# Side-chain choices in a nanobody against a winged helix protein

Target, a winged helix DNA-binding domain-containing protein: MTPPHWSDLDRVIHEPARLMIVTLLYAVEQADFLYLLHETGLTKGNLSAHLSKLEEAGYVRIEKTFRGKIPHTLVALTPAGRAAFETYRQQLSHLIHPPSEGAS

Starting nanobody: EVQLLESGGGEVQPGGSLRLSCAASGFTVRGQDMSWYRQAPGKQREWVSVISGVDRIFYAESVKGRFTISRDNAKNTLYLQMSSLRAEDTAVYYCARWDSSPEAFLRYSWGQGTLVTVKP

Here is the predicted structure of the unmutated complex.
């Protein structure tokens, strides 16, 4: 097993805004756009642009639907998005907490 | 109508190899989010591997380096090549397609599964 290198980190996820978005989505089956807007503190345009990059990578699904006549945008991590985030966390953790022998 | 038909399961000795196949009908596997899951007796179904619609591939840590997911678009078939099999790999293996239909409660279409038994 080869230790991870910084160049192995997923550049789609390794971005401050997208990391926040993916972390929030990992905790739920889906979230609406307004929830993400509130929790991330991003502008509408910025959130929308980052969600598009995640969608292009195959990591999120975006559903535009209605609750009655009111537009309702839902976002969910895809199976690949969940797997990518789990891989990212493992790699980042190893890079940030390298050899445990240093504790003593 | 979407159908997923797994095959290739069986009994093997530890260290052995098997190739699982999942023949799809009712849709084209090209561009789809396709996954393998497994369920051991008395345990929850667990994710094994995924190939995304853009051909990004991921594995569960427990199978990384031993299993290989692939698809053959000409045969409309998803594969899982398993090697260095261990007793803990014994499970029913399921092929799954993540259904993106907006009206779906069903985010997955599942096959019926194929049993893999690795002898102790």
């Amino acid at each position: 097993m080869t230790p991870p290198h910084w160049s192995d980190l997923d550049r789609v996820i390794h971005e401050p805004a997208r990391l926040m978005i993916v972390t929030l989505l990992y905790a739920v089956e889906q979230a609406d756009f307004l929830y993400l807007l509130h929790e991330t503190g991003l502008t509408k345009g910025n959130l929308s642009a980052h969600l598009s990059k995640l969608e292009e990578a195959g990591y999120v699904r975006i559903e535009k639907t209605f609750r009655g006549k009111i537009p309702h945008t839902l976002v969910a991590l895809t199976p690949a998005g969940r797997a990518a985030f789990e891989t990212y966390r493992q790699q980042l953790s190893h890079l940030i907490h390298p050899p445990s022998e240093g504790a003593s | 109508e979407v159908q997923l038909l797994e095959s290739g399961g069986g009994e093997v000795q530890p260290g052995g190899s098997l190739r699982l196949s999942c023949a799809a009908s009712g849709f084209t596997v090209r561009g789809q989010d396709m996954s393998w899951y497994r369920q051991a007796p008395g345990k929850q179904r667990e994710w094994v591997s995924v190939i995304s619609g853009v051909d990004r591939i991921f594995y569960a840590e427990s199978v990384k380096g031993r299993f290989t997911i692939s698809r053959d678009n000409a045969k409309n078939t998803l594969y899982l090549q398993m090697s260095s099999l261990r007793a803990e790999d014994t499970a029913v293996y399921y092929c799954a397609r993540w259904d993106s239909s907006p009206e779906a409660f069903l985010r997955y279409s599942w096959g019926q599964g194929t049993l893999v038994t690795v002898k102790p």

The site combined a small-sided, nonpolar helical face (target P79, A80, A83 and A84) with neighboring A57 and Y59 and a strand bearing the charged R61 and E63. The binder approached mainly through its CDR2 and CDR3 loops. Numbering is sequential along each chain, and mutated positions always belong to the binder. All structures were modeled, and the effects on binding are estimates that no experiment has tested.

## R to F at position 56

Binder R56, in CDR2, lay against target A57 and Y59 and hydrogen-bonded to the latter. Introducing phenylalanine was predicted to lower binding relative to the start. The variant could not be placed reliably, but the loss of a flexible hydrogen-bond donor was a plausible cause.

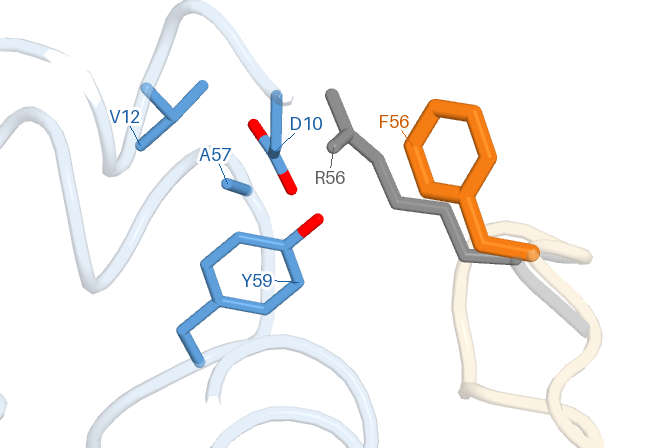
R to F at position 56, overlaid on the earlier pose, with the old side chain gray, the new one orange and target residues, including A57 and Y59, blue. Each close-up shows one of several predicted models, with close polar atoms joined by dashes; the description keeps to bonds found in a majority of the models.

## W to E at position 98

Binder W98, in CDR3, rested on target R61, T78 and P79. The glutamate variant was modeled as a far weaker binder than the start. Its placement was uncertain, though glutamate presumably could not replace the broad packing surface of the indole ring.

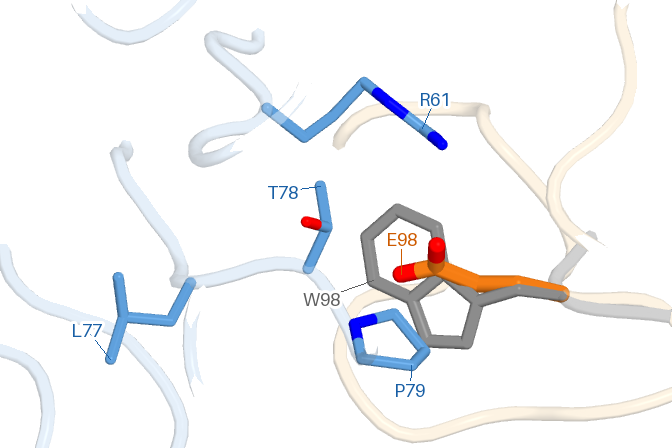
W to E at position 98, overlaid on the earlier pose near target R61, T78 and P79.

## R to D at position 56

Aspartate replaced the binder arginine that contacted target A57 and Y59. There was reason to expect much weaker binding. No dependable pose emerged. Shortening the side chain and reversing its charge may together explain a larger penalty than phenylalanine brought.

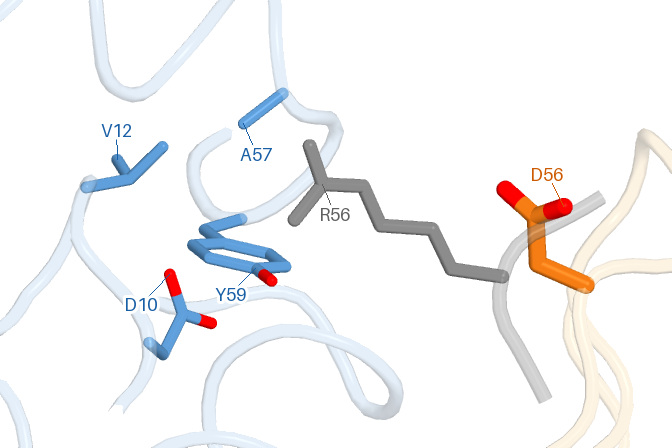
R to D at position 56, with target D10, V12, A57 and Y59.

## V to F at position 50 and F to E at position 58

In CDR2, V50 touched target P79 and A80, while F58 covered target Y59, A80, A83 and A84. Given both mutations, the variant was expected to fall far short of the start. Its binding geometry was unresolved. Crowding at position 50, a charge against the alanines, or both could have been responsible.

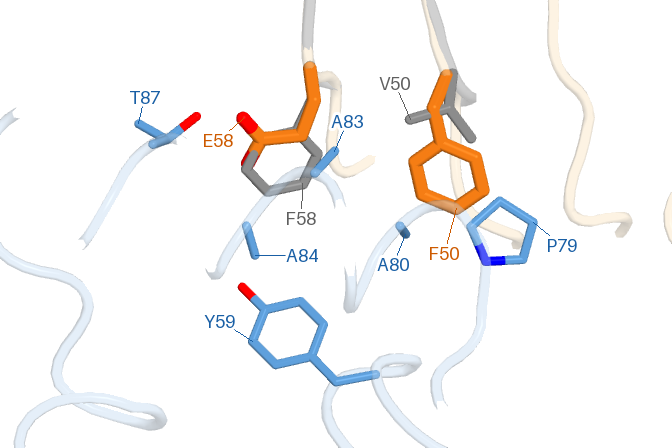
V to F at position 50 and F to E at position 58, overlaid on the earlier pose near target P79, A80, A83 and A84.

## R to K at position 56 and W to P at position 98

Binder R56 met target A57 and Y59, and binder W98 met target R61, T78 and P79. The doubly mutated form performed worse than the start in the predictions. No trustworthy pose showed why. Lysine kept the charge but lost the guanidinium group, and proline removed the aromatic surface, so either might have mattered.

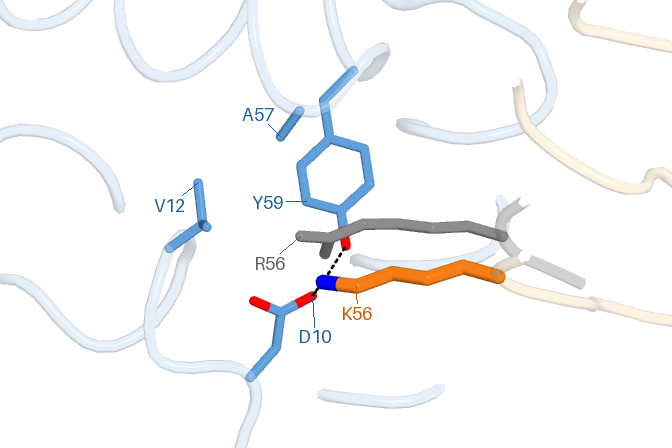
R to K at position 56, near target A57 and Y59.

## F to R at position 58

Binder F58 lay over target Y59 and the helix alanines. Introducing arginine was predicted to lower binding sharply. The complex could not be modeled with confidence, but this nonpolar patch probably offered little compensation for desolvating a charge.

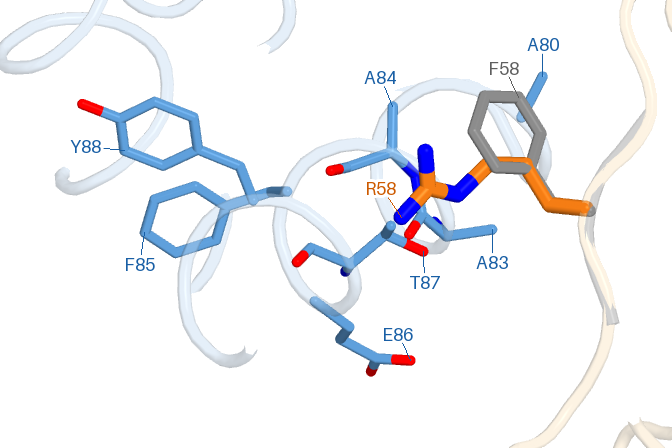
F to R at position 58, overlaid on the earlier pose near target A80, A83 and A84.

## S to K at position 52

Binder S52, in CDR2, only grazed target A80. The lysine variant was computed to be a much weaker binder than the start, which remained the best design so far. Without a reliable pose, a lack of room for the long, charged side chain was only a possibility.

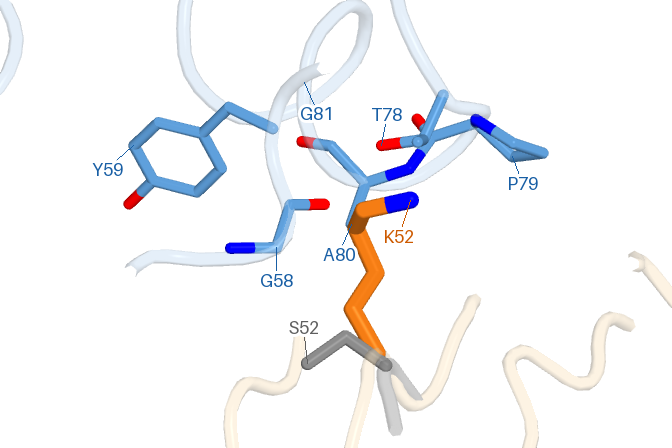
S to K at position 52, overlaid on the earlier pose near target Y59, P79 and A80.

## V to I at position 50 and G to N at position 53

Binder V50 sat against target P79 and A80, whereas G53, also in CDR2, had no lasting contact. There was reason to expect stronger binding from this pair, and both mutations were carried forward. I50 kept the same partners, and N53 reached target R61. Fuller nonpolar packing or the added contact could have helped, but their effects were not separated.

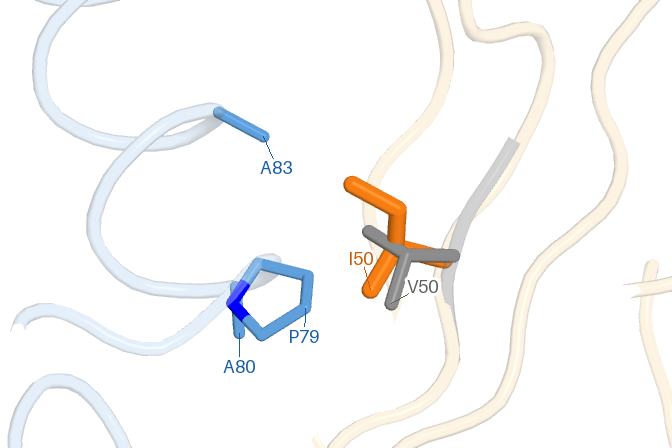
V to I at position 50, with target P79, A80 and A83.

## F to I at position 58

The ring of binder F58 spanned target Y59, A80, A83 and A84. Given isoleucine, the variant was expected to surpass the best design so far, and the mutation was kept.

I58 contacted only the three alanines. Binder R56 shifted its hydrogen bond from target Y59 to the backbone of A57, and binder R107 gained a salt bridge with target E29. A compact hydrophobic residue apparently suited the helix, consistent with the poor showing of variants charged here.

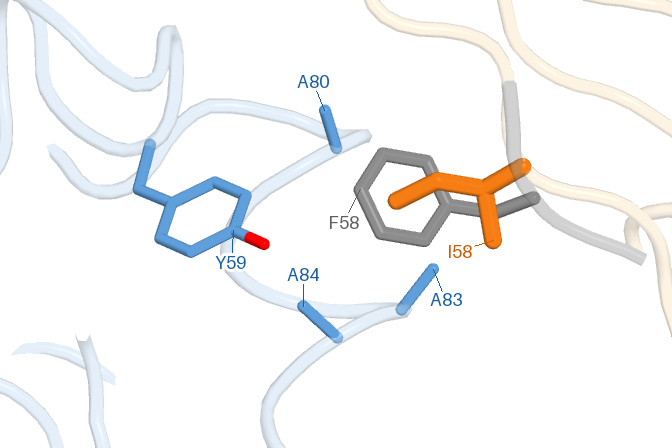
F to I at position 58, with target Y59, A80, A83 and A84.

## I to D at position 50 and Y to D at position 108

Binder I50 contacted target P79 and A80, and Y108 in CDR3 also leaned on that proline. The double aspartate form was predicted to perform far worse than the best design so far. The binder adopted a different pose, with D50 hydrogen-bonding to target T43 and the backbone of G45 and N46, while D108 held no stable contact. Losing nonpolar cover around the proline likely undermined the original arrangement.

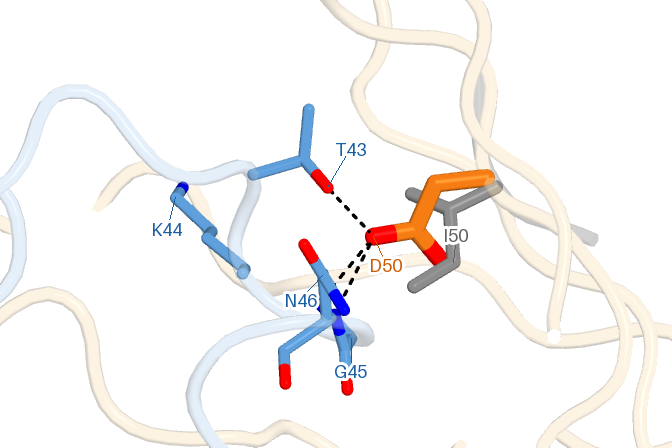
I to D at position 50, with the earlier binder overlaid on the new pose near target T43, G45 and N46.

## F to L at position 105

Binder F105, in CDR3, made no consistent contact with the target. Introducing leucine was predicted to leave binding about the same, and the mutation was not kept. L105 was equally unengaged, which probably explained the tolerance.

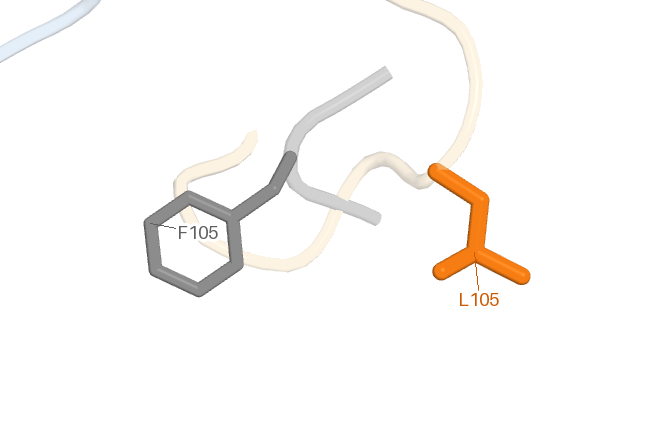
F to L at position 105, with the earlier binder overlaid on the new pose and no target residue close enough to draw.

## S to F at position 100

Binder S100, in CDR3, touched target R61 and at this stage hydrogen-bonded to E63. The phenylalanine variant was modeled as a stronger binder and became the best design so far.

F100 packed against target Q30, R61, E63, L74, V75 and A76. Burying this wider surface, mostly on the strands, seemed to outweigh losing both the serine hydrogen bond and the salt bridge from binder R107 to target E29.

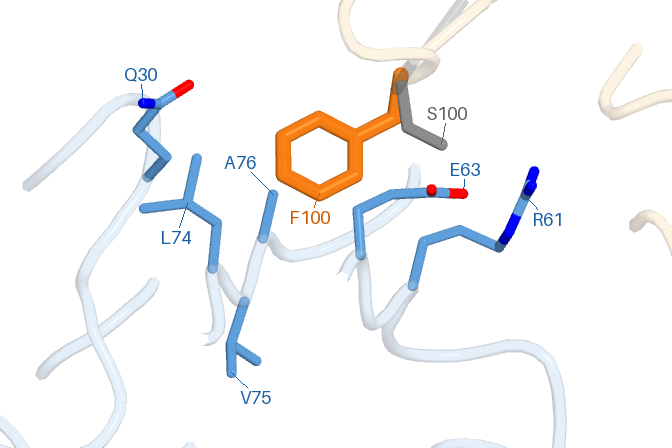
S to F at position 100, with target Q30, R61, E63, L74, V75 and A76.

## V to S at position 54

Binder V54, in CDR2, brushed target E55, E56, A57 and G58. There was reason to expect that serine made binding much weaker. S54 retained only a glancing contact with target G58. Such light contacts did not explain so large an effect.

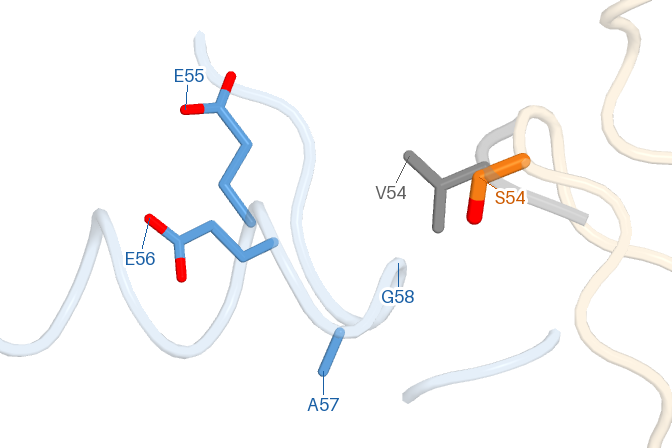
V to S at position 54, with target E55, E56, A57 and G58.

## D to E at position 33

Binder D33, in CDR1, formed a salt bridge with target R61. Given glutamate, the variant was expected to fall short of the best design so far. E33 instead lay against target P79 and hydrogen-bonded to the backbone of A80, while binder D99 paired with target R61. The charge was unchanged, so the extra methylene probably spoiled the original pairing geometry.

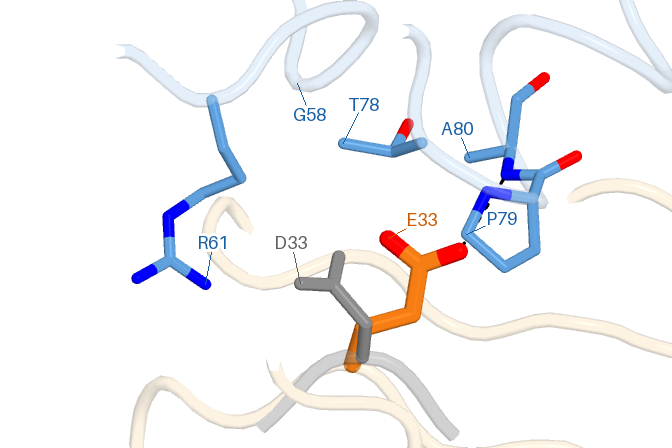
D to E at position 33, near target R61, P79 and A80.

## V to F at position 54 and R to L at position 56

Binder V54 skimmed target E55 through G58, while binder R56 contacted target A57 and Y59 and bonded to the A57 backbone. This form performed worse than the best design so far in the predictions.

F54 rested on target G58, but L56 scarcely reached target A57 and A80. Binder N53 gained a hydrogen bond to target R61, and binder I58 lost contact with target A84. Losing arginine's backbone hydrogen bond was a plausible cost, although F54 could also have contributed.

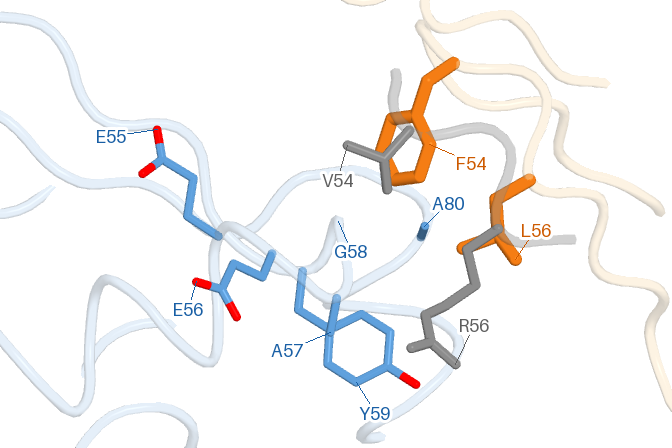
V to F at position 54 and R to L at position 56, near target A57, G58, Y59 and A80.

## P to L at position 102 and Y to K at position 108

In CDR3, P102 lay against target E63 and Y108 against target P79. Introducing both mutations was predicted to lower binding greatly.

L102 only brushed target E63, K64 and T65, and K108 found no steady partner. Binder W98 lost target R61, A76 and T78, although binder F100 gained T78 and binder F105 gained Q30 and A76 on the target. Either mutation might have rearranged the loop at the tryptophan's expense.

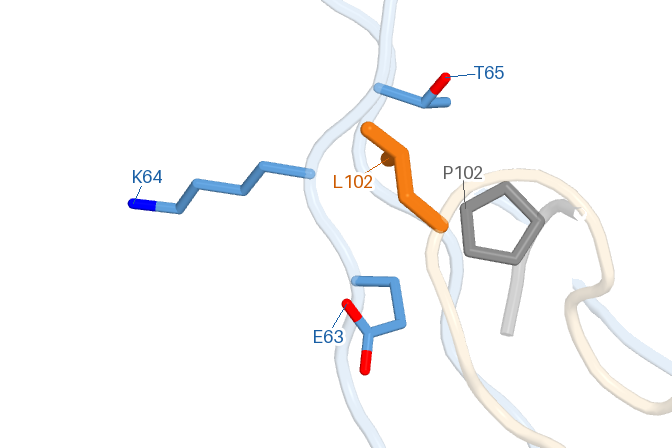
P to L at position 102, with target E63, K64 and T65.

## The resulting design and what the target favored

The best design overall combined V to I at position 50, G to N at position 53, F to I at position 58 and S to F at position 100. Its interface was modeled confidently, and its predicted binding was far better than that of the start.

Final nanobody: EVQLLESGGGEVQPGGSLRLSCAASGFTVRGQDMSWYRQAPGKQREWVSIISNVDRIIYAESVKGRFTISRDNAKNTLYLQMSSLRAEDTAVYYCARWDFSPEAFLRYSWGQGTLVTVKP

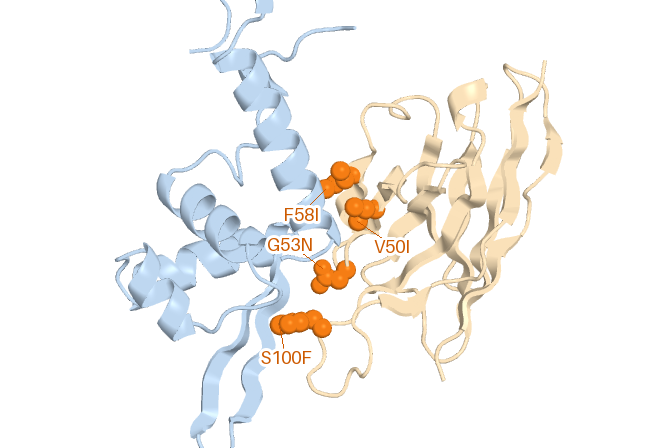
The final complex, with the target pale blue, the binder pale orange and side chains that differ from the start as orange spheres.

The predictions favored branched aliphatic side chains at binder positions 50 and 58 against the target's proline and alanine patch. They favored aromatics in CDR3, with W98 and Y108 on target P79 and F100 across the strands. The preferred polar contacts were specific: binder D33 paired with target R61, and binder R56 bonded to the backbone of target A57. Binder S52 and V54 were worth retaining despite their light contacts.

The models argued against charges facing the nonpolar helix, lysine at position 52, serine at position 54, a longer acid at position 33, and replacement of binder R56 or W98 with the residues tried here.